# Reshaping a nanobody against a bacterial DUF4258 protein

A loop tyrosine on this bacterial DUF4258 domain-containing protein offers a binder both a ring to lean on and a chance to hydrogen bond. Around it lie hydrophobic patches and scattered charges.

The target: MIKPEELRKLCTDDTIYLTQHYLLRMRERGIKYQDIKTVLLNGDIIEQYEDDTPFPSCLVMGLTISGKFLHVVCGIGNGLIHVITAYYPSLDKFEDDYKTRKGR

The starting nanobody: QWQLVESGGGLVQAGGSLRLSCTASGFTVSDYDMGWYRQTAGNEREWVAFIFSYGGTAYADSVKGRFTISRDNAKNTVYLQMNSLKPEDTAVYYCATKVSKGDDDGSWGQGTPVTVSS

Predicted complex (target, then binder):
């Protein structure tokens, strides 16, 4: 289970890891690296994925610099935050708080 | 557009070794996190090993110390060196770009079968 203090400790430019592939995909979605970093630093962990590989991961929700809700999926391993994906959340899958999944 | 092709599988005696290869086309392997997975009939794919774009690795507990993942960027190829093979390593082995919960961007190869006989 990933703890918020673990994320905040590793939320630096030297300890956040993104592949070139994911950087390009985030830019296509209009998501900047600095927005991802802001969400990791200040956001709330809203889901835990204990069975994820290679490392357990979590879903973090927070606000971009411009005030939009952003979801970031990340894991912690090898002393790094591994950013898996980021997206602007959809009301198709989430309540209007963007934290609570629909369809329970 | 892009493809992953696994090779190097086959029949091997317990205690033996095999080296699997995964050659990519349409993209550069070093821009991605790359992984090996395996699957037996009727079961979900099980993660085996992972090599990150920065060069770090991670292994499932069941293969640590026996399997080594590596990459040759000049050949655009990822390898899985499998030593001290056991019958429980019998599976179809797949190469993939990073696949995790919430990420739909992964690519998979067609698989290479490995059979370890006692």
């Amino acid at each position: 289970m990933i703890k918020p203090e673990e994320l905040r400790k590793l939320c630096t430019d030297d300890t956040i890891y993104l592949t070139q592939h994911y950087l390009l995909r985030m830019r296509e979605r209009g998501i900047k690296y600095q927005d991802i970093k802001t969400v990791l630093l200040n956001g709330d962990i809203i889901e835990q994925y204990e069975d994820d590989t290679p490392f357990p991961s979590c879903l973090v929700m927070g606000l971009t610099i411009s005030g939009k809700f952003l979801h970031v999926v990340c894991g912690i391993g090898n002393g790094l935050i591994h950013v898996i994906t980021a997206y602007y959340p959809s009301l198709d899958k989430f309540e209007d708080d963007y934290k609570t999944r629909k369809g329970r | 557009q892009w493809q992953l092709v696994e090779s190097g599988g086959g029949l091997v005696q317990a205690g033996g070794s095999l080296r699997l290869s995964c050659t990519a086309s349409g993209f550069t392997v070093s821009d991605y996190d790359m992984g090996w997975y395996r699957q037996t009939a009727g079961n979900e794919r099980e993660w085996v090993a992972f090599i990150f774009s920065y060069g770090g690795t991670a292994y499932a507990d069941s293969v640590k110390g026996r399997f080594t993942i590596s990459r040759d960027n000049a050949k655009n190829t990822v390898y899985l060196q499998m030593n001290s093979l056991k019958p429980e390593d019998t599976a179809v082995y797949y190469c993939a770009t990073k696949v995790s919960k919430g990420d739909d961007d992964g690519s998979w190869g067609q698989g290479t079968p490995v059979t370890v006989s006692s």

Every verdict on binding here comes from a computed assessment of a predicted structure, and nothing is measured. Numbering is sequential along each chain, and residues belong to the nanobody unless marked as the target's. Each variant is made from, and compared with, the best design so far, called the baseline.

## What does p.Phe52Met do in CDR2?

It is predicted to weaken binding. Phe52 nestles against target Tyr17, Pro54, Phe55 and His82, whereas the methionine variant has no reliable placement. A flat ring probably suits these cyclic neighbours better than a flexible chain.

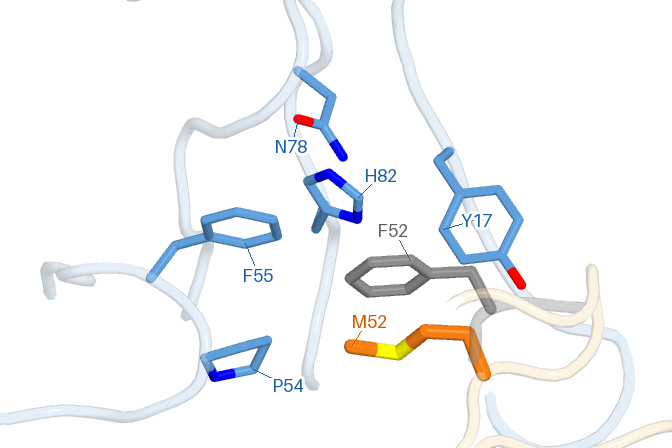
Here p.Phe52Met shows the old side chain in gray, the new in orange, and target Tyr17, Pro54, Phe55 and His82 in blue. Throughout, dashed lines are the polar contacts of just the one model drawn; the description keeps to bonds found in a majority of the models.

## How does p.Ser53Tyr fare next door?

Predicted binding is reduced. Ser53 makes a backbone hydrogen bond with target Tyr17, and with tyrosine the docking becomes uncertain, perhaps for lack of room.

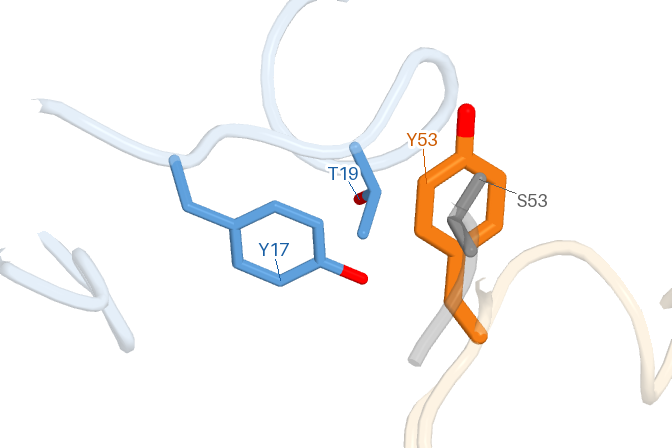
The p.Ser53Tyr change beside target Tyr17 and Thr19.

## What follows from the charge reversal p.Asp33Lys?

The variant underperforms in silico. Asp33 in CDR1 touches and hydrogen bonds to target Tyr17. Lysine, longer and unable to accept such a bond, yields no dependable complex.

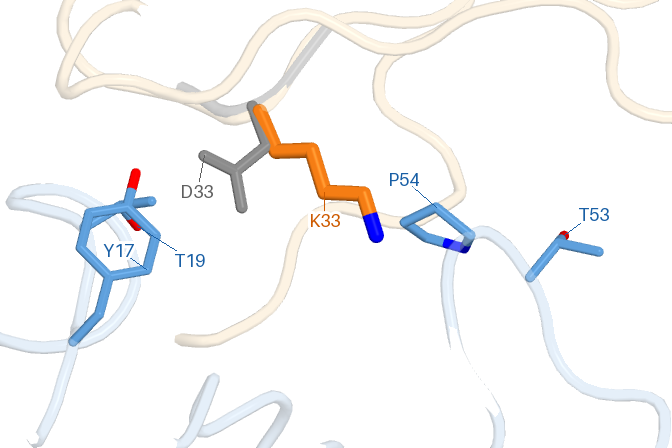
The p.Asp33Lys variant laid onto the earlier pose, with target Tyr17, Thr19, Thr53 and Pro54.

## Does p.Lys101Arg matter in CDR3?

It is predicted to strengthen binding greatly. Lys101 rests on target Tyr49 and makes a backbone hydrogen bond with target Asp52. Arginine lies against target Tyr49, Asp52 and Val73 and forms a salt bridge with that aspartate, plausibly because its broad, flat tip can pack and pair charges at once. Asp103 also gains a salt bridge to target Arg29 and a hydrogen bond to target Thr85. Arg101 joins the baseline.

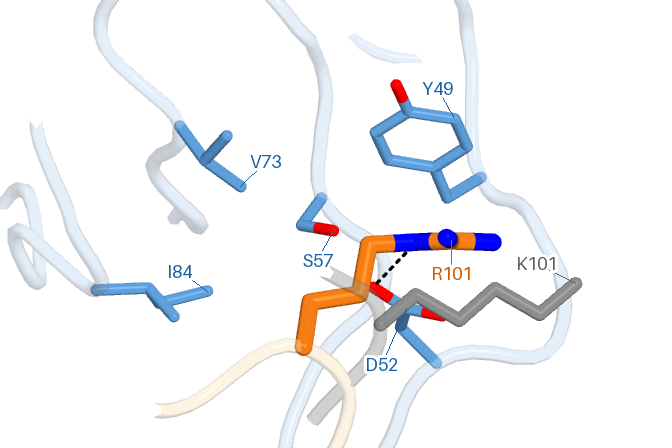
The p.Lys101Arg change among target Tyr49, Asp52 and Val73.

## What happens with p.Phe50Val?

Predicted binding is improved, and Val50 is carried forward. Both side chains meet target Pro54 from CDR2, while Tyr54 gains a hydrogen bond to target His82. The smaller residue may let the loop settle more comfortably.

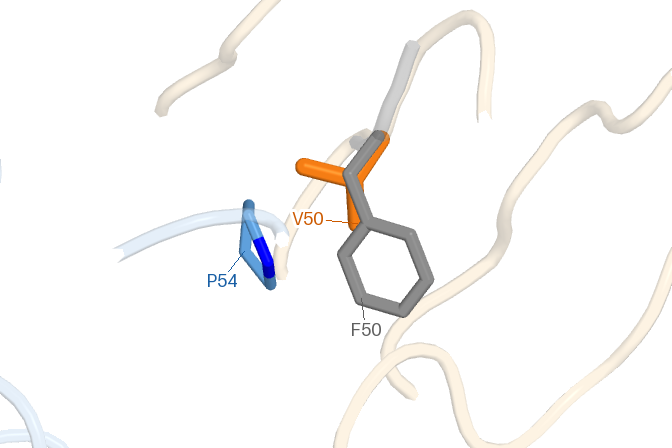
The p.Phe50Val change next to target Pro54.

## How does p.Phe52Ala compare?

This is expected to be a much weaker binder, and it finds no convincing orientation. A methyl group presumably cannot cover the surface that phenylalanine spans between target Tyr17, Pro54, Phe55 and His82.

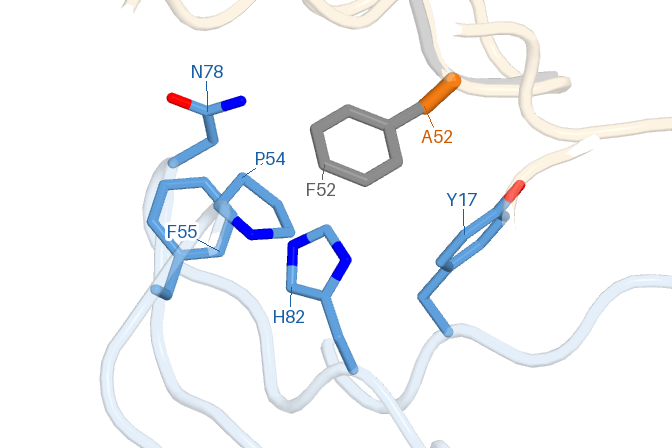
The p.Phe52Ala variant on the earlier pose, with target Tyr17, Pro54, Phe55 and His82.

## What do p.Tyr32Asn and p.Ala58Tyr do together?

They are predicted to be very damaging. In CDR1, Tyr32 presses against and hydrogen bonds to target His21, while asparagine only grazes target Thr19 and His21. In CDR2, Tyr58 keeps alanine's contact with target Phe55 and adds target Pro54 and Asn78, but Thr57 loses its backbone hydrogen bond to that asparagine. Trp2 newly meets target His21. Either change could be responsible.

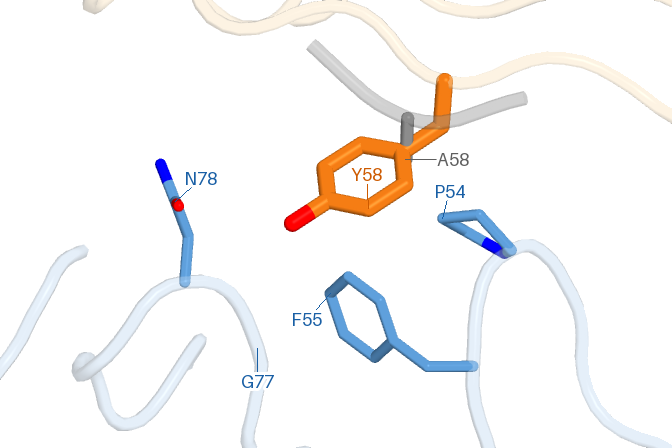
The p.Ala58Tyr change near target Pro54, Phe55, Gly77 and Asn78.

## What about p.Asp33Asn with p.Ser53Val?

Predicted binding is sharply reduced. Both original residues hydrogen bond to target Tyr17. Without a trustworthy complex, the lost charge at position 33 cannot be separated from the added branching at 53.

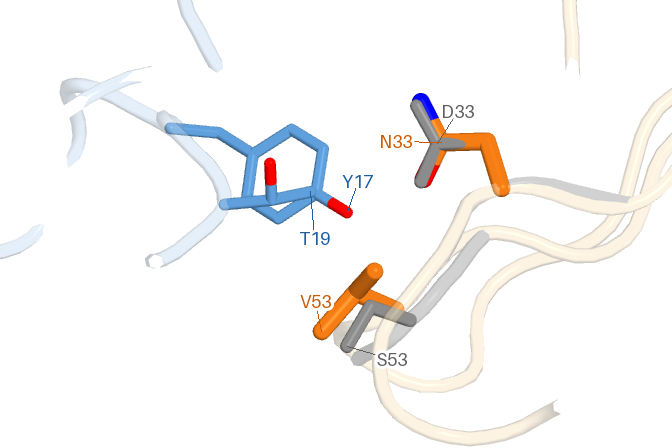
Both p.Asp33Asn and p.Ser53Val on the earlier pose, with target Tyr17 and Thr19.

## Where does p.Lys98Thr lead?

It underperforms the baseline in silico. Lys98 in CDR3 has no lasting target contact, and threonine adds a hydrogen bond to target Tyr22. However, Tyr54 loses its bond to target His82 and Arg101 its packing against target Asp52, which may outweigh the gain.

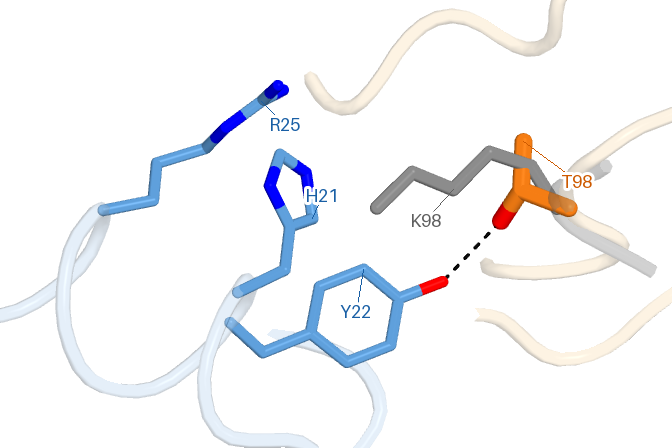
The p.Lys98Thr change alongside target His21, Tyr22 and Arg25.

## How do p.Phe52Met and p.Arg101Asn combine?

The pair is predicted to weaken binding greatly. Met52 retains target Tyr17, Phe55 and His82 but misses target Pro54. Asn101 only brushes its surroundings, giving up the salt bridge to target Asp52, and Tyr54 loses its bond to target His82. Both changes may contribute.

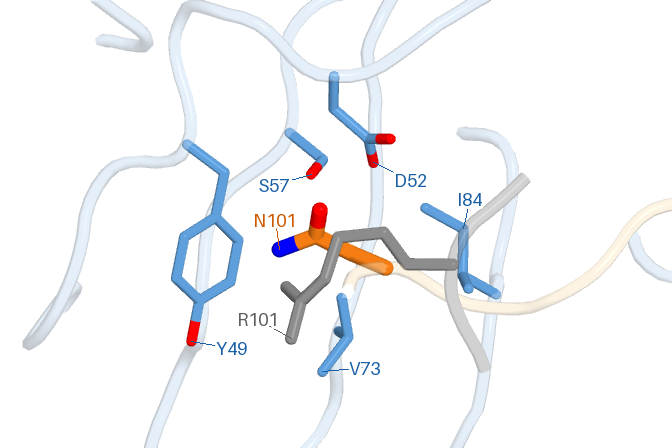
The p.Arg101Asn change amid target Tyr49, Asp52, Ser57 and Ile84.

## What does the aromatic swap p.Tyr54Trp bring?

Predicted binding is much reduced. Tyr54 in CDR2 fits against target Tyr17, Leu80 and His82 and hydrogen bonds to target Asn78 and His82. Tryptophan leaves the arrangement unresolved, possibly because it is bulkier and lacks the hydroxyl.

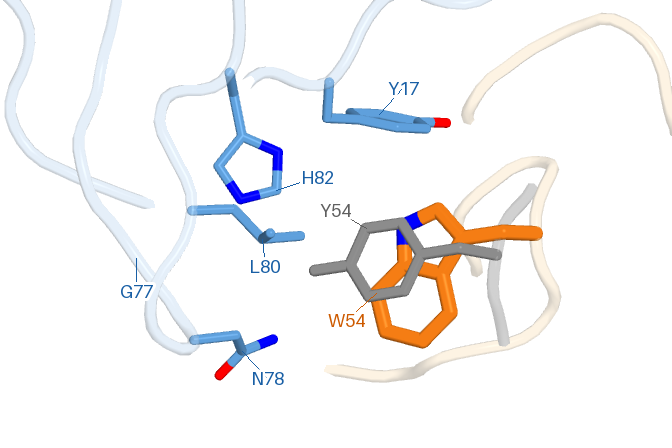
The p.Tyr54Trp change with target Tyr17, Asn78, Leu80 and His82.

## How does CDR1 respond to p.Asp33Thr?

The change is predicted to be highly damaging. Aspartate's hydrogen bond to target Tyr17 gives way to an uncertain interface. Taken with the lysine and asparagine variants, this suggests that the carboxylate itself matters.

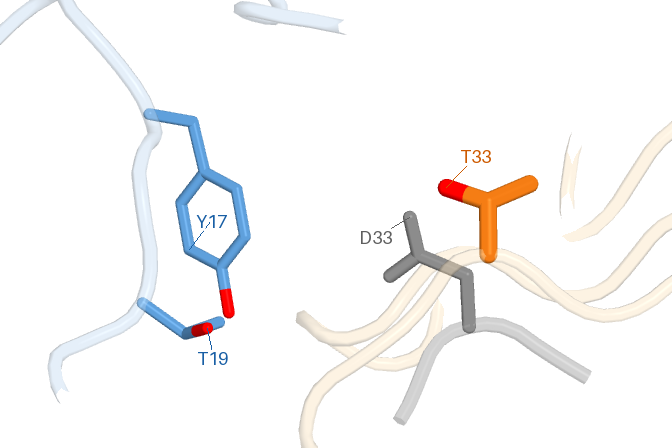
The p.Asp33Thr change facing target Tyr17 and Thr19.

## What comes of p.Lys98Asp plus p.Arg101Pro?

The variant is expected to be a weaker binder. Asp98 gains a backbone hydrogen bond to target Tyr22, but proline gives up arginine's hold on target Tyr49 and Asp52, and Tyr32 loses its bond to target His21. These losses seem to dominate, though neither change is isolated.

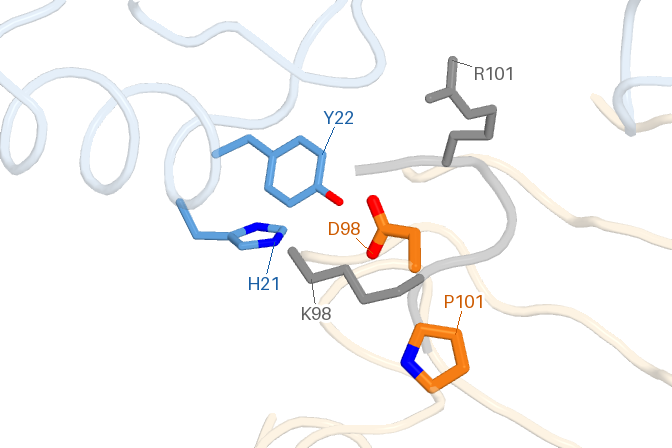
Both p.Arg101Pro and p.Lys98Asp near target His21 and Tyr22, with the old binder laid onto the new pose.

## And p.Phe52Asn with p.Asp103Ser?

This variant underperforms badly in silico and cannot be placed with confidence. It removes both the ring beside target Tyr17 and the CDR3 carboxylate at a position bonded to target Thr85, so the cost may be shared.

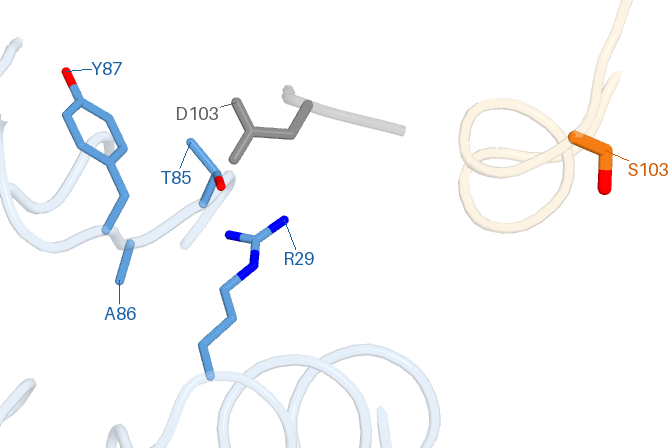
The p.Asp103Ser change on the earlier pose, with target Arg29, Thr85, Ala86 and Tyr87.

## What is the effect of p.Phe52Arg?

It is predicted to weaken binding severely, and no clear binding mode emerges. Arginine is large, but its charge probably sits poorly where phenylalanine meets target Pro54 and Phe55.

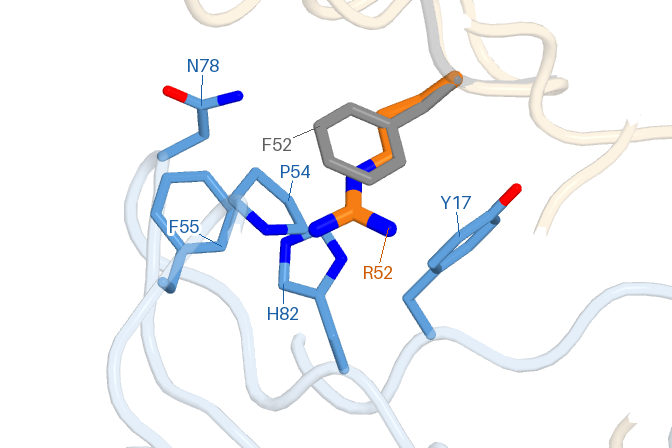
The p.Phe52Arg variant on the earlier pose, with target Tyr17, Pro54, Phe55 and His82.

## How do p.Phe52Gln and p.Val99Met perform?

Predicted binding is greatly reduced, with no settled complex. Val99 in CDR3 only skims target Thr53 and Pro54 in the baseline. Losing the Phe52 ring would fit the other results at that position, although methionine's part is unknown.

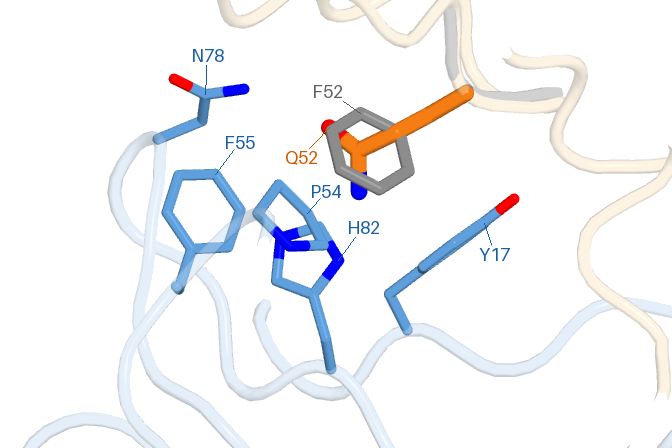
The p.Phe52Gln change on the earlier pose, among target Tyr17, Pro54, Phe55 and His82.

## What happens when p.Ser53Gly accompanies p.Gly102Ser?

The pair is predicted to be advantageous, and both changes enter the baseline. Gly53 keeps the backbone hydrogen bond to target Tyr17, which needs no side chain. In CDR3, Ser102 lightly touches target Ile84, where glycine has no consistent partner. Asp31 in CDR1 now rests on target Gln20 and bonds backbone to backbone with target His21.

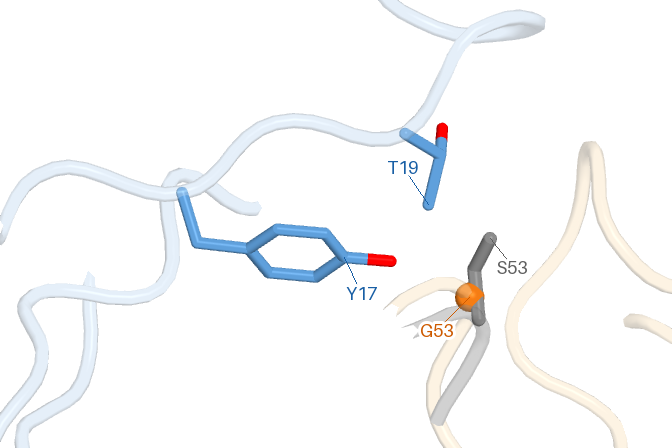
The p.Ser53Gly change beside target Tyr17 and Thr19.

## What do p.Asp31Asn and p.Tyr32Arg do to CDR1?

Together they are predicted to weaken binding. Neither new residue maintains a contact, so their hold on target Gln20 and His21 disappears. Arg101 also slips off target Tyr49, and a salt bridge gained between Asp103 and target Arg25 apparently does not compensate.

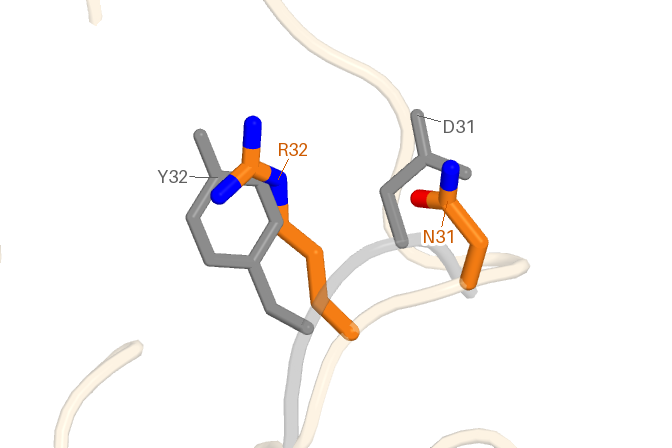
Both p.Asp31Asn and p.Tyr32Arg, with the old binder laid onto the new pose.

## What does the reversal p.Ser102Gly show?

Predicted binding is essentially unchanged, so the baseline keeps Ser102. Serine grazes target Ile84, and glycine grazes target Ile84 and Thr85. This points to Gly53 as the source of the earlier paired gain, perhaps through reduced bulk or a freer backbone.

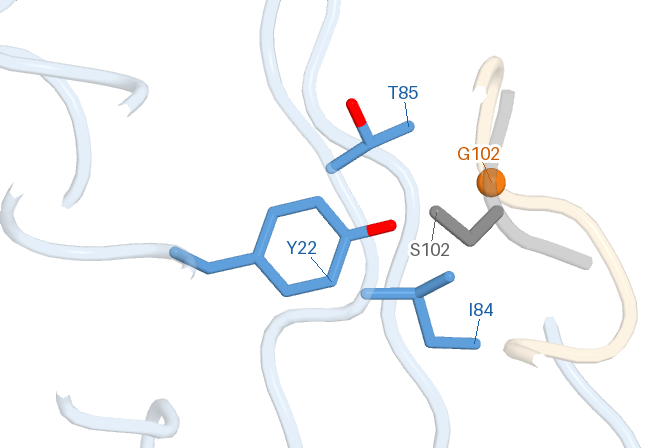
The p.Ser102Gly change near target Tyr22, Ile84 and Thr85.

## The design with p.Phe50Val, p.Ser53Gly, p.Lys101Arg and p.Gly102Ser

The best design of the series carries these four changes and is expected to be a far stronger binder than the start, with a confidently modelled interface.

Its sequence: QWQLVESGGGLVQAGGSLRLSCTASGFTVSDYDMGWYRQTAGNEREWVAVIFGYGGTAYADSVKGRFTISRDNAKNTVYLQMNSLKPEDTAVYYCATKVSRSDDDGSWGQGTPVTVSS

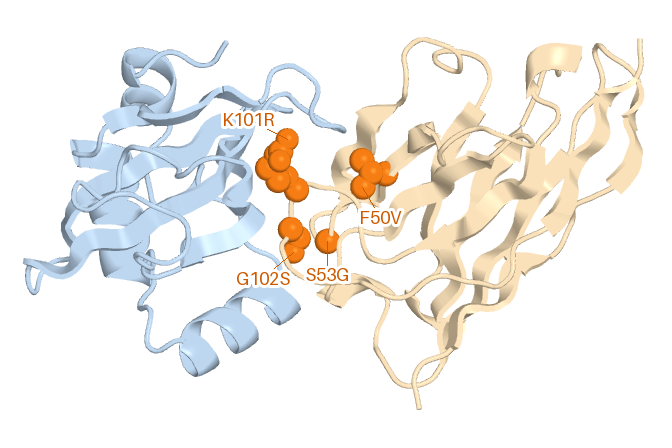
The whole final complex, with the target pale blue, the binder pale orange and side chains that differ from the start as orange spheres.

## What does this target want from a binder?

The predictions favor a close fit around target Tyr17: a carboxylate at nanobody position 33, phenylalanine at 52, and a tyrosine at 54 that both packs and hydrogen bonds. Every variant that replaces one of these underperforms in silico. Nearby, smaller residues are preferred, with valine at 50 and glycine at 53.

In CDR3, the predictions favor arginine at 101, against target Tyr49 and Asp52. In the final model, Asp103 and Asp104 pair with target Arg29 and Arg25 respectively, while position 102 accepts serine or glycine. Asp31 and Tyr32 hold target Gln20 and His21, though their support comes only from paired changes.

The models argue against bulk at 53, tryptophan at 54 and trading away the ring at 52. They also caution against adding a contact, as at 58 or 98, when established hydrogen bonds are lost elsewhere.